# Reading a Binding Site: Substitutions on a Minibinder for ARF6

## The chemical problem

The target is ADP-ribosylation factor 6 (ARF6), a small GTPase that works as a molecular switch. The site poses a mixed problem. Its middle is greasy and aromatic, with Phe48, Trp63, Ile71, Leu74 and Tyr78, while basic residues, Arg15, Lys70 and Arg76, stand around it. A binder has to cover the first group and offer suitable partners to the second.

Target sequence: MGKMISKIFGGKEMRILMLGLDASGKTTILYKLKLNGHSITTIPTVGFNVETISFKKFRMSVWDVGGQDKIRPLWRHYFTGTQGLIFVVDCADHDRINEARQEFHKIVNDREMVDAIILVFANKQDLPNAIKPHDLQERLGLTRLQNRIWYVQPCCAASGDGLLEGLTWLTSNYKQAMKEASNH

The starting binder has 63 residues. One helix lies along Arg15, Trp63 and Tyr78, a loop runs past Phe48, and strands reach Leu74 and His77.

Starting binder sequence: EKDYNIYHKGELVTPLEFMNAVEDLVKEGLVESQPMYEDGDDIVAQVNLKDGSAEKYIFREIQ

Predicted complex (target, then binder):
């Protein structure tokens, strides 16, 4: 009884859904954040990983769901109750940016996701030909979203660069939205 | 667009019930791994526990 109530809308708790194409770096990001920047060697994950990450006053349940094309039809079943989307992009993989764009818009245009704040990790910024954050926001069509809260955070999952800045954005914007709602 | 029902031990569960149950196991430190695989036309989300047992969630396409 209390499990369902506390998990749906706990004040300082967030359910975060982390999506992206296969090989985008999602699982590396998850464990870099879970282990406070310490490095681990990860293996490719088929399936999902759920971890609880504490950051500031928030306890975040982060759902890292596999990005292989056979698994993507299942993504919509994780949308209900999601307050934040982390979408991870391999910015060095120019050949798949349009695929990522298509999947991104399927997610954010779903009615269950209309209230979720959107963080895009522009991953692999250490690589020389990586698409830069400003260009990525255009190529993903982020600038065409109406009435949505989004941000593109450059990062390198392997080093951890940019990851805590992304979490800071998530927690700052969730708190701001809650304060504004309470003032109505 | 494909839609799926989720079954646990033969009973229909909601997406929220599935997610809440897995989160509880993770918060308690009980989870070893969380593979997904195909079983015929179904997709299985399996939660392997550290004690050697497993919970299976069957995603079955709605025709």
């Amino acid at each position: 009884m209390g499990k369902m109530i506390s998990k749906i809308f706990g004040g300082k708790e967030m359910r975060i859904l982390m999506l992206g194409l296969d090989a985008s770096g999602k699982t590396t990001i998850l464990y870099k954040l879970k282990l406070n920047g310490h490095s681990i060697t990860t293996i490719p994950t088929v399936g999902f990983n759920v971890e609880t990450i504490s950051f500031k006053k928030f306890r975040m349940s982060v759902w890292d769901v596999g990005g292989q094309d056979k698994i993507r039809p299942l993504w919509r079943h994780y949308f209900t109750g999601t307050q934040g989307l982390i979408f991870v992009v391999d910015c060095a993989d120019h050949d798949r940016i349009n695929e990522a764009r298509q999947e991104f818009h399927k997610i954010v245009n779903d009615r269950e996701m209309v209230d979720a704040i959107i963080l895009v990790f522009a991953n692999k910024q250490d690589l020389p030909n990586a698409i830069k954050p400003h260009d990525l926001q255009e190529r993903l069509g982020l600038t065409r979203l109406q009435n949505r809260i989004w941000y593109v955070q450059p990062c390198c999952a392997a080093s951890g660069d940019g990851l805590l800045e992304g979490l800071t954005w998530l927690t700052s914007n969730y708190k701001q939205a809650m304060k504004e709602a309470s003032n109505h | 667009e494909k839609d799926y029902n989720i079954y646990h031990k033969g009973e229909l569960v909601t997406p929220l019930e599935f997610m809440n149950a897995v989160e509880d196991l993770v918060k308690e430190g009980l989870v070893e791994s969380q593979p997904m695989y195909e079983d015929g036309d179904d997709i299985v989300a399996q939660v392997n526990l550290k004690d050697g047992s497993a919970e299976k969630y069957i995603f079955r396409e709605i025709q």

The structures are computed models, and each effect on binding reported here rests on a calculated interface score, not on an experiment. Each candidate is compared with the working design, the best one so far.

## p.Phe59Gly

Q: True or false: p.Phe59Gly would cost the binder some of its predicted binding to the target.

A: True; a large loss is predicted, and the working design stays as it is. In the working design, strand residue Phe59 packs against the target's Leu74 and His77. With Gly59 the model no longer settles on a docked arrangement. Glycine has no side chain to cover those residues, which probably explains the loss.

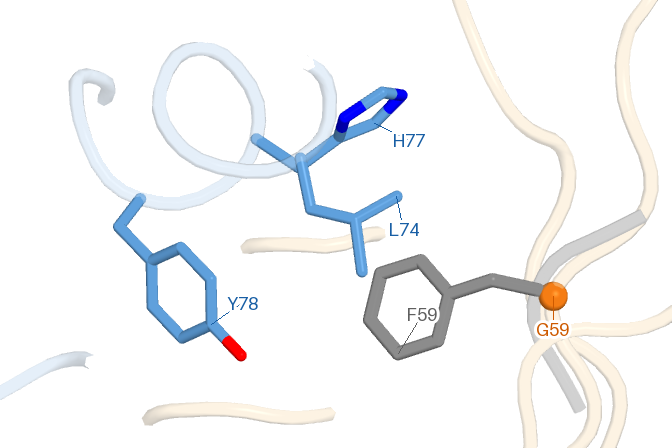
Close-up of p.Phe59Gly laid onto the earlier design's pose, with the old side chain gray, the new one orange, and target residues Leu74, His77 and Tyr78 blue. Throughout, dashed lines are the polar contacts of just the one model drawn; the text counts only contacts that most of the models share.

## p.Gln34Tyr

Q: Does the binder bind the target better with p.Gln34Tyr, as modelled?

A: No, far worse by prediction, so the substitution is not kept. Gln34 sits in a binder loop, where it packs on the target's Phe48 and Asn49 and its side chain hydrogen-bonds to the backbone of Val50. No reliable placement emerges for Tyr34. Perhaps the bulkier ring cannot stand in for glutamine while the surrounding loop is unchanged.

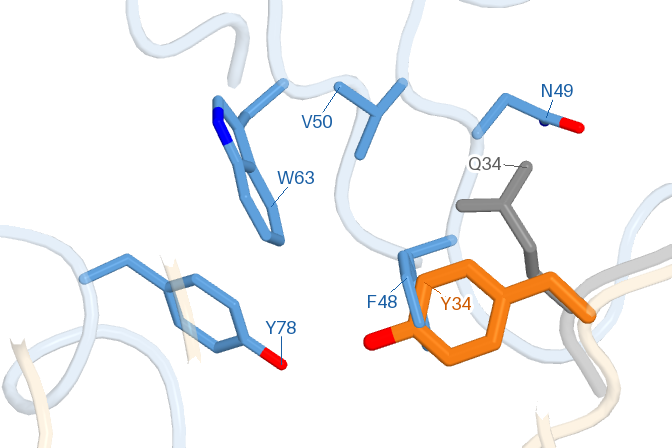
Close-up of p.Gln34Tyr laid onto the earlier design's pose, with target residues Phe48, Asn49, Val50, Trp63 and Tyr78.

## p.Glu23Lys, p.Pro35Ala and p.Ala45Val

Q: Do p.Glu23Lys, p.Pro35Ala and p.Ala45Val together make this a weaker predicted binder of the target?

A: Yes, much weaker by prediction; the working design is unchanged. On the helix, Glu23 forms a salt bridge with the target's Arg15, hydrogen-bonds to Trp63 and packs on Ser61 and Trp63. Pro35 makes only slight contact with Val46, and Ala45 packs on Phe48. The candidate's docking is unresolved. Lys23 would put positive charge near Arg15, a plausible source of trouble, but the three effects cannot be separated.

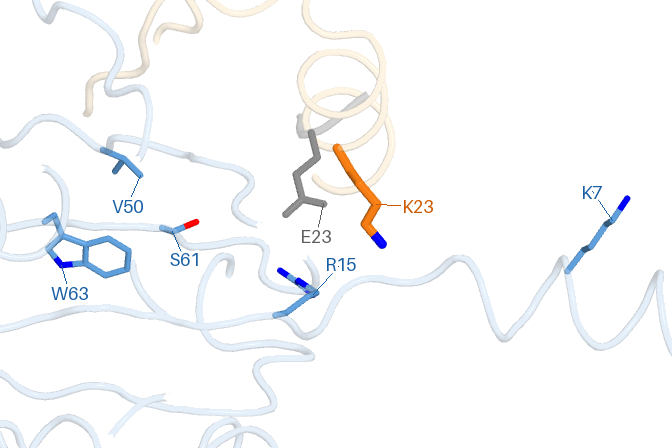
Close-up of p.Glu23Lys, with target residues Lys7, Arg15, Val50, Ser61 and Trp63.

## p.Val22Phe

Q: Classify the effect of p.Val22Phe on predicted binding to the target as increased, decreased, or unchanged.

A: Decreased, and by a large predicted margin; Val22 stays. This helix residue packs on the target's Trp63. For Phe22 the model gives no trustworthy pose. The likeliest reading is one of size: phenylalanine may be too large for the space valine fills.

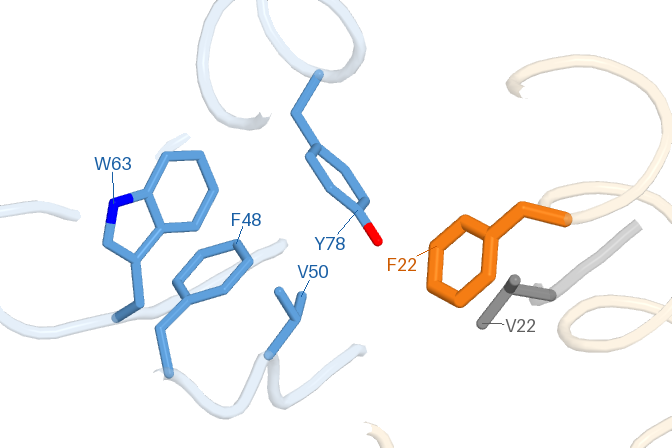
Close-up of p.Val22Phe, with target residues Phe48, Val50, Trp63 and Tyr78.

## p.Tyr4Arg, p.Glu17Asp and p.Ala45Leu

Q: Assuming the p.Tyr4Arg, p.Glu17Asp and p.Ala45Leu variant were built, would it be expected to beat the working design at binding the target?

A: Probably not; it is predicted to fall far short, and nothing is carried forward. Tyr4, on the first strand, packs on the target's Pro73, Leu74 and His77, and its backbone hydrogen-bonds to His77. Glu17 has no lasting target contact; Ala45 packs on Phe48. The model finds no dependable docking for the trio. Trading an aromatic ring for a charged chain at the greasy Leu74 may hurt, though the other two substitutions could share the blame.

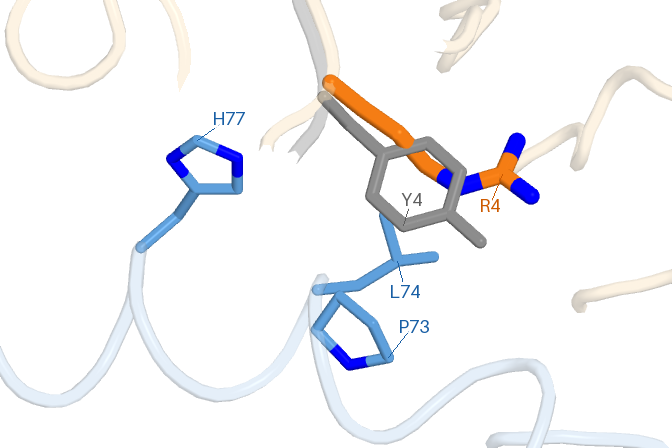
Close-up of p.Tyr4Arg, with target residues Pro73, Leu74 and His77.

## p.Phe18Tyr, p.Met19Leu and p.Met36Ile

Q: True or false: p.Phe18Tyr, p.Met19Leu and p.Met36Ile together would cost the binder some of its predicted binding to the target.

A: True; the predicted loss is large, and the working design stands. Helix residues Phe18 and Met19 both pack on the target's Trp63 and Tyr78, and Met19 also on Arg15. Loop residue Met36 packs on Gly47, Phe48, Ile71 and Leu74. The new set has no well-defined interface. All three replacements are close in size to the originals, so these contacts do not show which one matters.

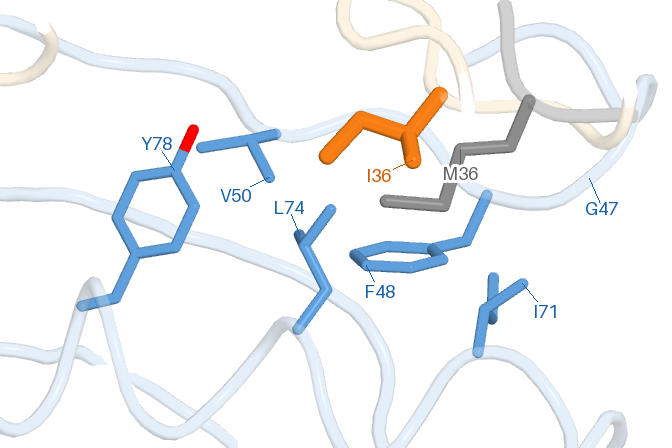
Close-up of p.Met36Ile, with target residues Gly47, Phe48, Val50, Ile71, Leu74 and Tyr78.

## p.Gln34His, p.Ala45Leu and p.Gln46Phe

Q: Does the binder bind the target better, by prediction, with p.Gln34His, p.Ala45Leu and p.Gln46Phe?

A: No, far worse in the model, and the candidate is set aside. Gln34 has its packing on the target's Phe48 and Asn49 and its hydrogen bond to the Val50 backbone; Ala45 packs on Phe48, and Gln46 only grazes it. The new side chains cannot be placed with confidence. Added bulk at 45 and 46 may crowd Phe48, but no single substitution is isolated.

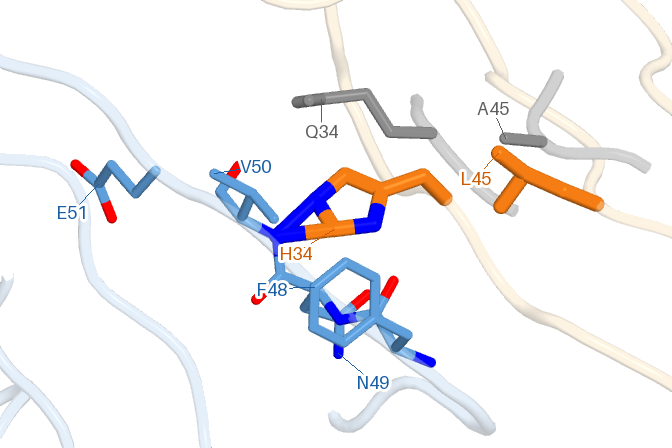
Close-up of p.Gln34His and p.Ala45Leu, with target residues Phe48, Asn49, Val50 and Glu51.

## p.Gly29Lys

Q: Does p.Gly29Lys make this binder a weaker predicted binder of the target?

A: No, a stronger one by prediction, and Lys29 joins the working design. Position 29 lies in a loop, and neither glycine nor lysine keeps a steady contact with the target. The contacts therefore do not explain the gain.

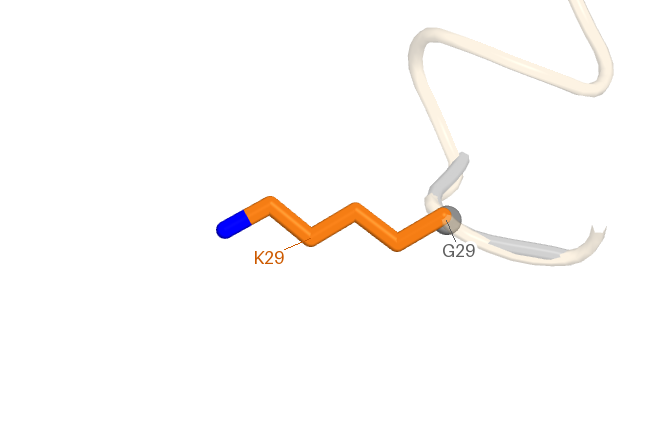
Close-up of p.Gly29Lys, where no target residue is close enough to be drawn.

## p.Val22Arg, p.Glu23Gln and p.Glu38Phe

Q: Classify the combined effect of p.Val22Arg, p.Glu23Gln and p.Glu38Phe on predicted binding to the target as increased, decreased, or unchanged.

A: Decreased, with a large predicted drop; the working design keeps its own residues. Val22 packs on the target's Trp63, Glu23 pairs with Arg15 and also contacts Ser61 and Trp63, and loop residue Glu38 forms a salt bridge with Lys70. The candidate lacks a convincing pose. Arg22 is much larger than valine and, like Phe22, may not fit, but the other substitutions may contribute.

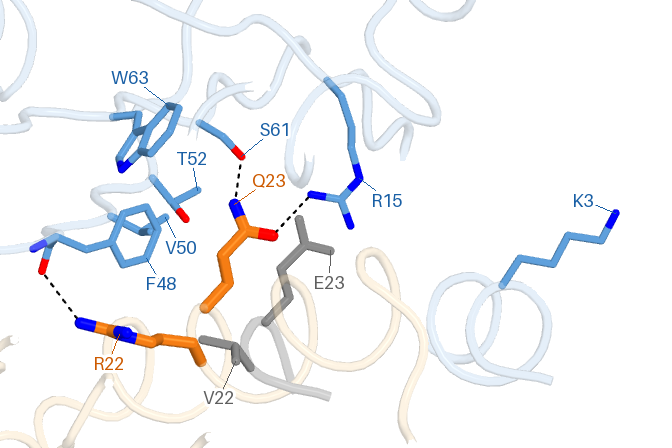
Close-up of p.Glu23Gln and p.Val22Arg, with target residues Lys3, Arg15, Phe48, Val50, Thr52, Ser61 and Trp63.

## p.Asp24Thr, p.Gln34Tyr and p.Phe59Leu

Q: Assuming the p.Asp24Thr, p.Gln34Tyr and p.Phe59Leu variant were built, would it be expected to beat the working design at binding the target?

A: Probably not; the prediction puts it far behind, and the working design is retained. Helix residue Asp24 now forms a salt bridge with the target's Lys3, which threonine, being uncharged, cannot. Gln34 keeps its earlier contacts and adds a backbone-to-backbone hydrogen bond with Phe48, while Phe59 packs on Leu74 and His77. The model offers no firm docking. Tyr34 alone already brought a large predicted loss, so it may be enough here too.

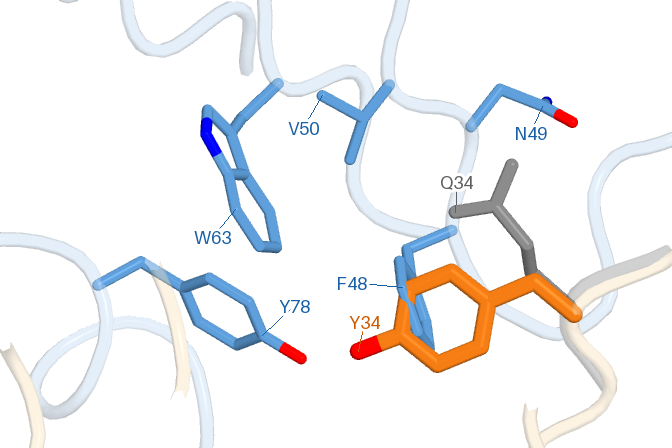
Close-up of p.Gln34Tyr laid onto the earlier design's pose, with target residues Phe48, Asn49, Val50, Trp63 and Tyr78.

## p.Lys29Gly, p.Gln34Phe and p.Pro35Glu

Q: True or false: p.Lys29Gly, p.Gln34Phe and p.Pro35Glu together would cost the binder some of its predicted binding to the target.

A: True; much of it is lost in the prediction, and Lys29 stays. Lys29 has no steady target contact. Gln34 holds Phe48, Asn49 and the Val50 backbone, and Pro35 lightly brushes Val46, Gly47 and Phe48. The interface of the new loop is left undefined. Glu35 would bring charge to a mostly nonpolar patch, a possible cost that this combination cannot isolate.

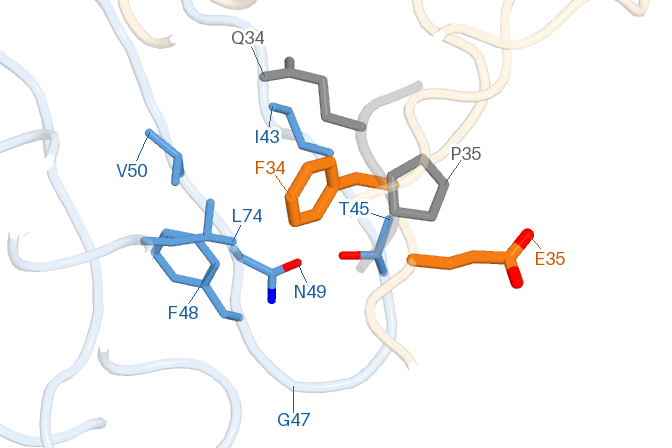
Close-up of p.Gln34Phe and p.Pro35Glu, with target residues Ile43, Thr45, Gly47, Phe48, Asn49, Val50 and Leu74.

## p.Arg60Lys

Q: Does the binder bind the target better, by prediction, with p.Arg60Lys?

A: No, worse by prediction, though not drastically, and Arg60 remains. This strand residue has no steady target contact before or after, and the positive charge is preserved. The contacts give no reason for the drop.

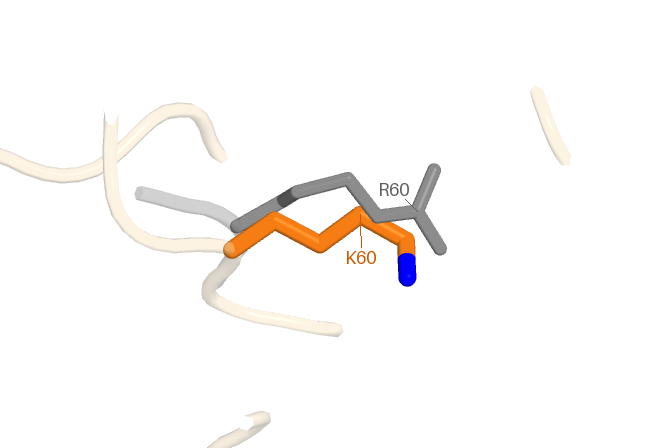
Close-up of p.Arg60Lys, where no target residue is close enough to be drawn.

## p.Glu23Met

Q: Does p.Glu23Met make this binder a weaker predicted binder of the target?

A: No, predicted binding is about unchanged, and the working design keeps Glu23. Met23 gives up the salt bridge with the target's Arg15 and the hydrogen bond to Trp63, but still packs on Ser61 and Trp63 and adds Val50. Nearby, Phe18 loses Trp63, Met19 loses Arg15 and Val26 loses Glu51. Greasy contact by methionine may roughly offset the lost polar ones.

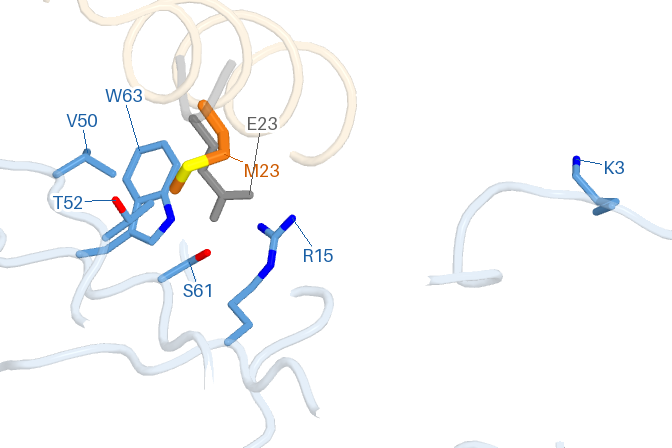
Close-up of p.Glu23Met, with target residues Lys3, Arg15, Val50, Thr52, Ser61 and Trp63.

## p.Asp3Tyr, p.His8Phe and p.Ile43Trp

Q: Classify the combined effect of p.Asp3Tyr, p.His8Phe and p.Ile43Trp on predicted binding to the target as increased, decreased, or unchanged.

A: Increased, by a large predicted margin; all three enter the working design. Loop residue Asp3 hydrogen-bonds to the target's His77, whereas Tyr3 packs on Arg76. Position 8, also in a loop, has no steady target contact either way. On the second strand, Ile43 packs on Leu74 alone, while Trp43 also covers Lys70 and Ile71. The wider reach of Trp43 is a likely contributor, but the credit is shared. One blemish is that the binder's Lys27 now lies near the like-charged Arg59.

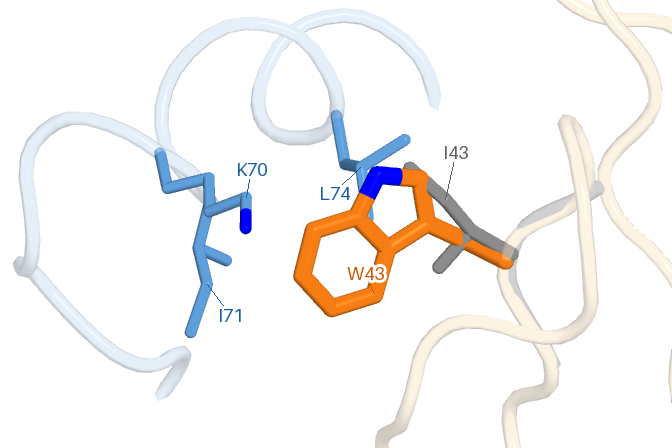
Close-up of p.Ile43Trp, with target residues Lys70, Ile71 and Leu74.

## p.Trp43Ile, p.Ser53Thr and p.Ile62Val

Q: Assuming the p.Trp43Ile, p.Ser53Thr and p.Ile62Val variant were built, would it be expected to beat the working design at binding the target?

A: Probably not; it is predicted to fall far short, so Trp43 stays. Ile43 keeps the target's Leu74 but drops Lys70 and Ile71. Positions 53 and 62 have no steady target contact before or after. The smaller side chain at 43 is the only one of the three with a visible contact loss, which makes it the likelier cause, not a proven one.

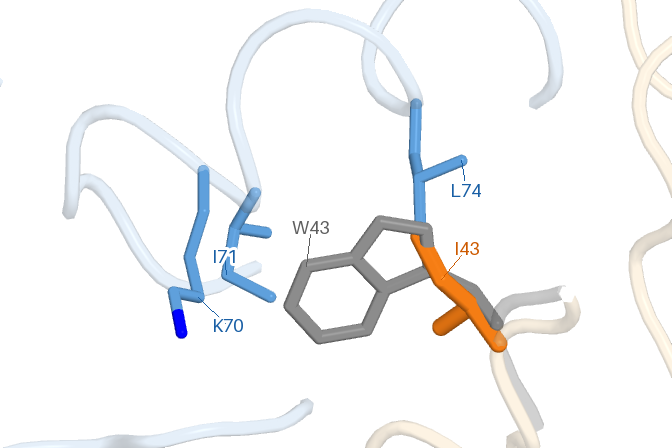
Close-up of p.Trp43Ile, with target residues Lys70, Ile71 and Leu74.

## p.Gln34Phe

Q: True or false: p.Gln34Phe would cost the binder some of its predicted binding to the target.

A: True; the predicted loss is large, and Gln34 is kept. Gln34 still packs on the target's Phe48 and Asn49, with hydrogen bonds to the backbones of Phe48 and Val50. The model cannot settle Phe34 into place. Phenylalanine's side chain cannot hydrogen-bond, which may matter in the loop as it stands.

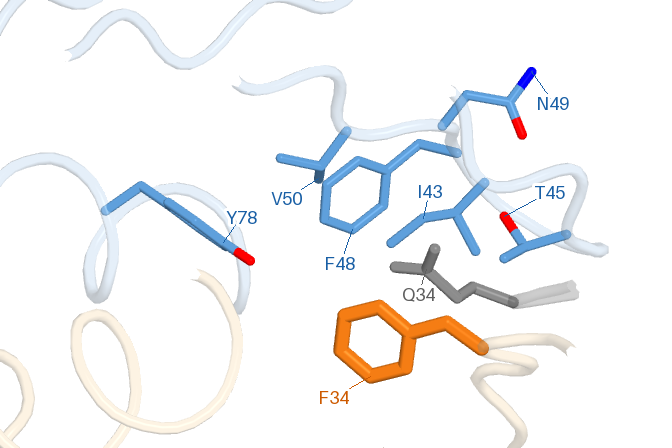
Close-up of p.Gln34Phe, with target residues Ile43, Thr45, Phe48, Asn49, Val50 and Tyr78.

## p.Glu32Lys, p.Gln34Phe and p.Met36Pro

Q: Does the binder bind the target better, by prediction, with p.Glu32Lys, p.Gln34Phe and p.Met36Pro?

A: Yes, better by prediction, and all three are carried forward. Phe34 now packs on the target's Phe48, Asn49 and Val50. Pro36 barely meets Val46, giving up Met36's packing on Gly47, Phe48 and Leu74, but the binder's Tyr37 gains Val46 and Gly47, and Phe18 gains Phe48. Position 32 has no steady target contact, and Glu38 loses its salt bridge with Lys70. Since Phe34 fares badly alone, its partners probably make it workable; which one does so is unresolved.

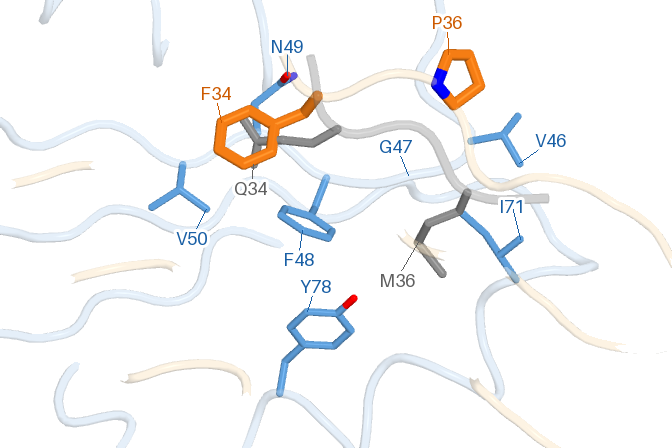
Close-up of p.Gln34Phe and p.Met36Pro, with target residues Val46, Gly47, Phe48, Asn49, Val50, Ile71 and Tyr78.

## The overall best

The last working design is the best overall, predicted to bind far better than the starting binder, with a confidently modelled interface.

Final binder sequence: EKYYNIYFKGELVTPLEFMNAVEDLVKEKLVKSFPPYEDGDDWVAQVNLKDGSAEKYIFREIQ

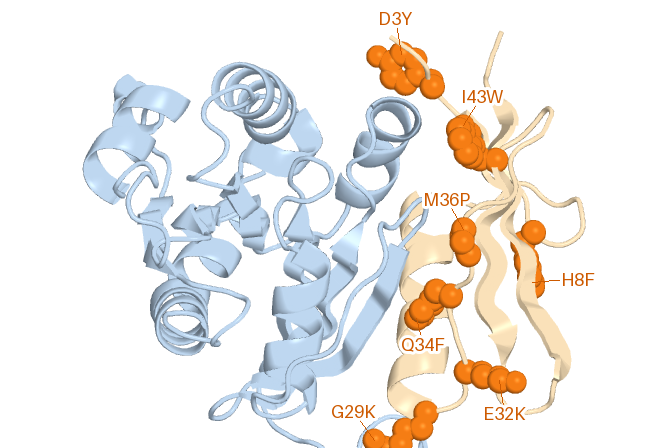
The whole final complex, target pale blue and binder pale orange, with side chains that differ from the start shown as orange spheres.

## What this target wants from a binder

The predictions favor a broad greasy surface with polar contacts at its edges. On the helix, Phe18, Met19 and Val22 cover Trp63, with Phe18 and Met19 also on Tyr78. Position 22 favors a compact side chain: phenylalanine alone does badly, and arginine does so in company.

Near Arg15, glutamate suits position 23, but methionine scores about level, so the salt bridge looks replaceable. Lysine there is best avoided, with the caution that it was tried only alongside other substitutions.

Around Leu74 and His77, the predictions favor aromatic side chains at 4 and 59. Removing the one at 59 is costly by itself; the evidence at 4 comes from a combination. Tryptophan at 43, reaching Ile71 and Leu74, looks better than isoleucine, though again never tested alone.

The loop facing Phe48 must be treated as a unit. Phenylalanine at 34 is predicted to fail alone yet succeed with Lys32 and Pro36, where Tyr37 takes over much of the packing. Larger side chains at 45 appear only in losing combinations, so caution is sensible there. Finally, positions 29 and 60 shift the prediction without touching the target, a reminder that contacts do not explain everything.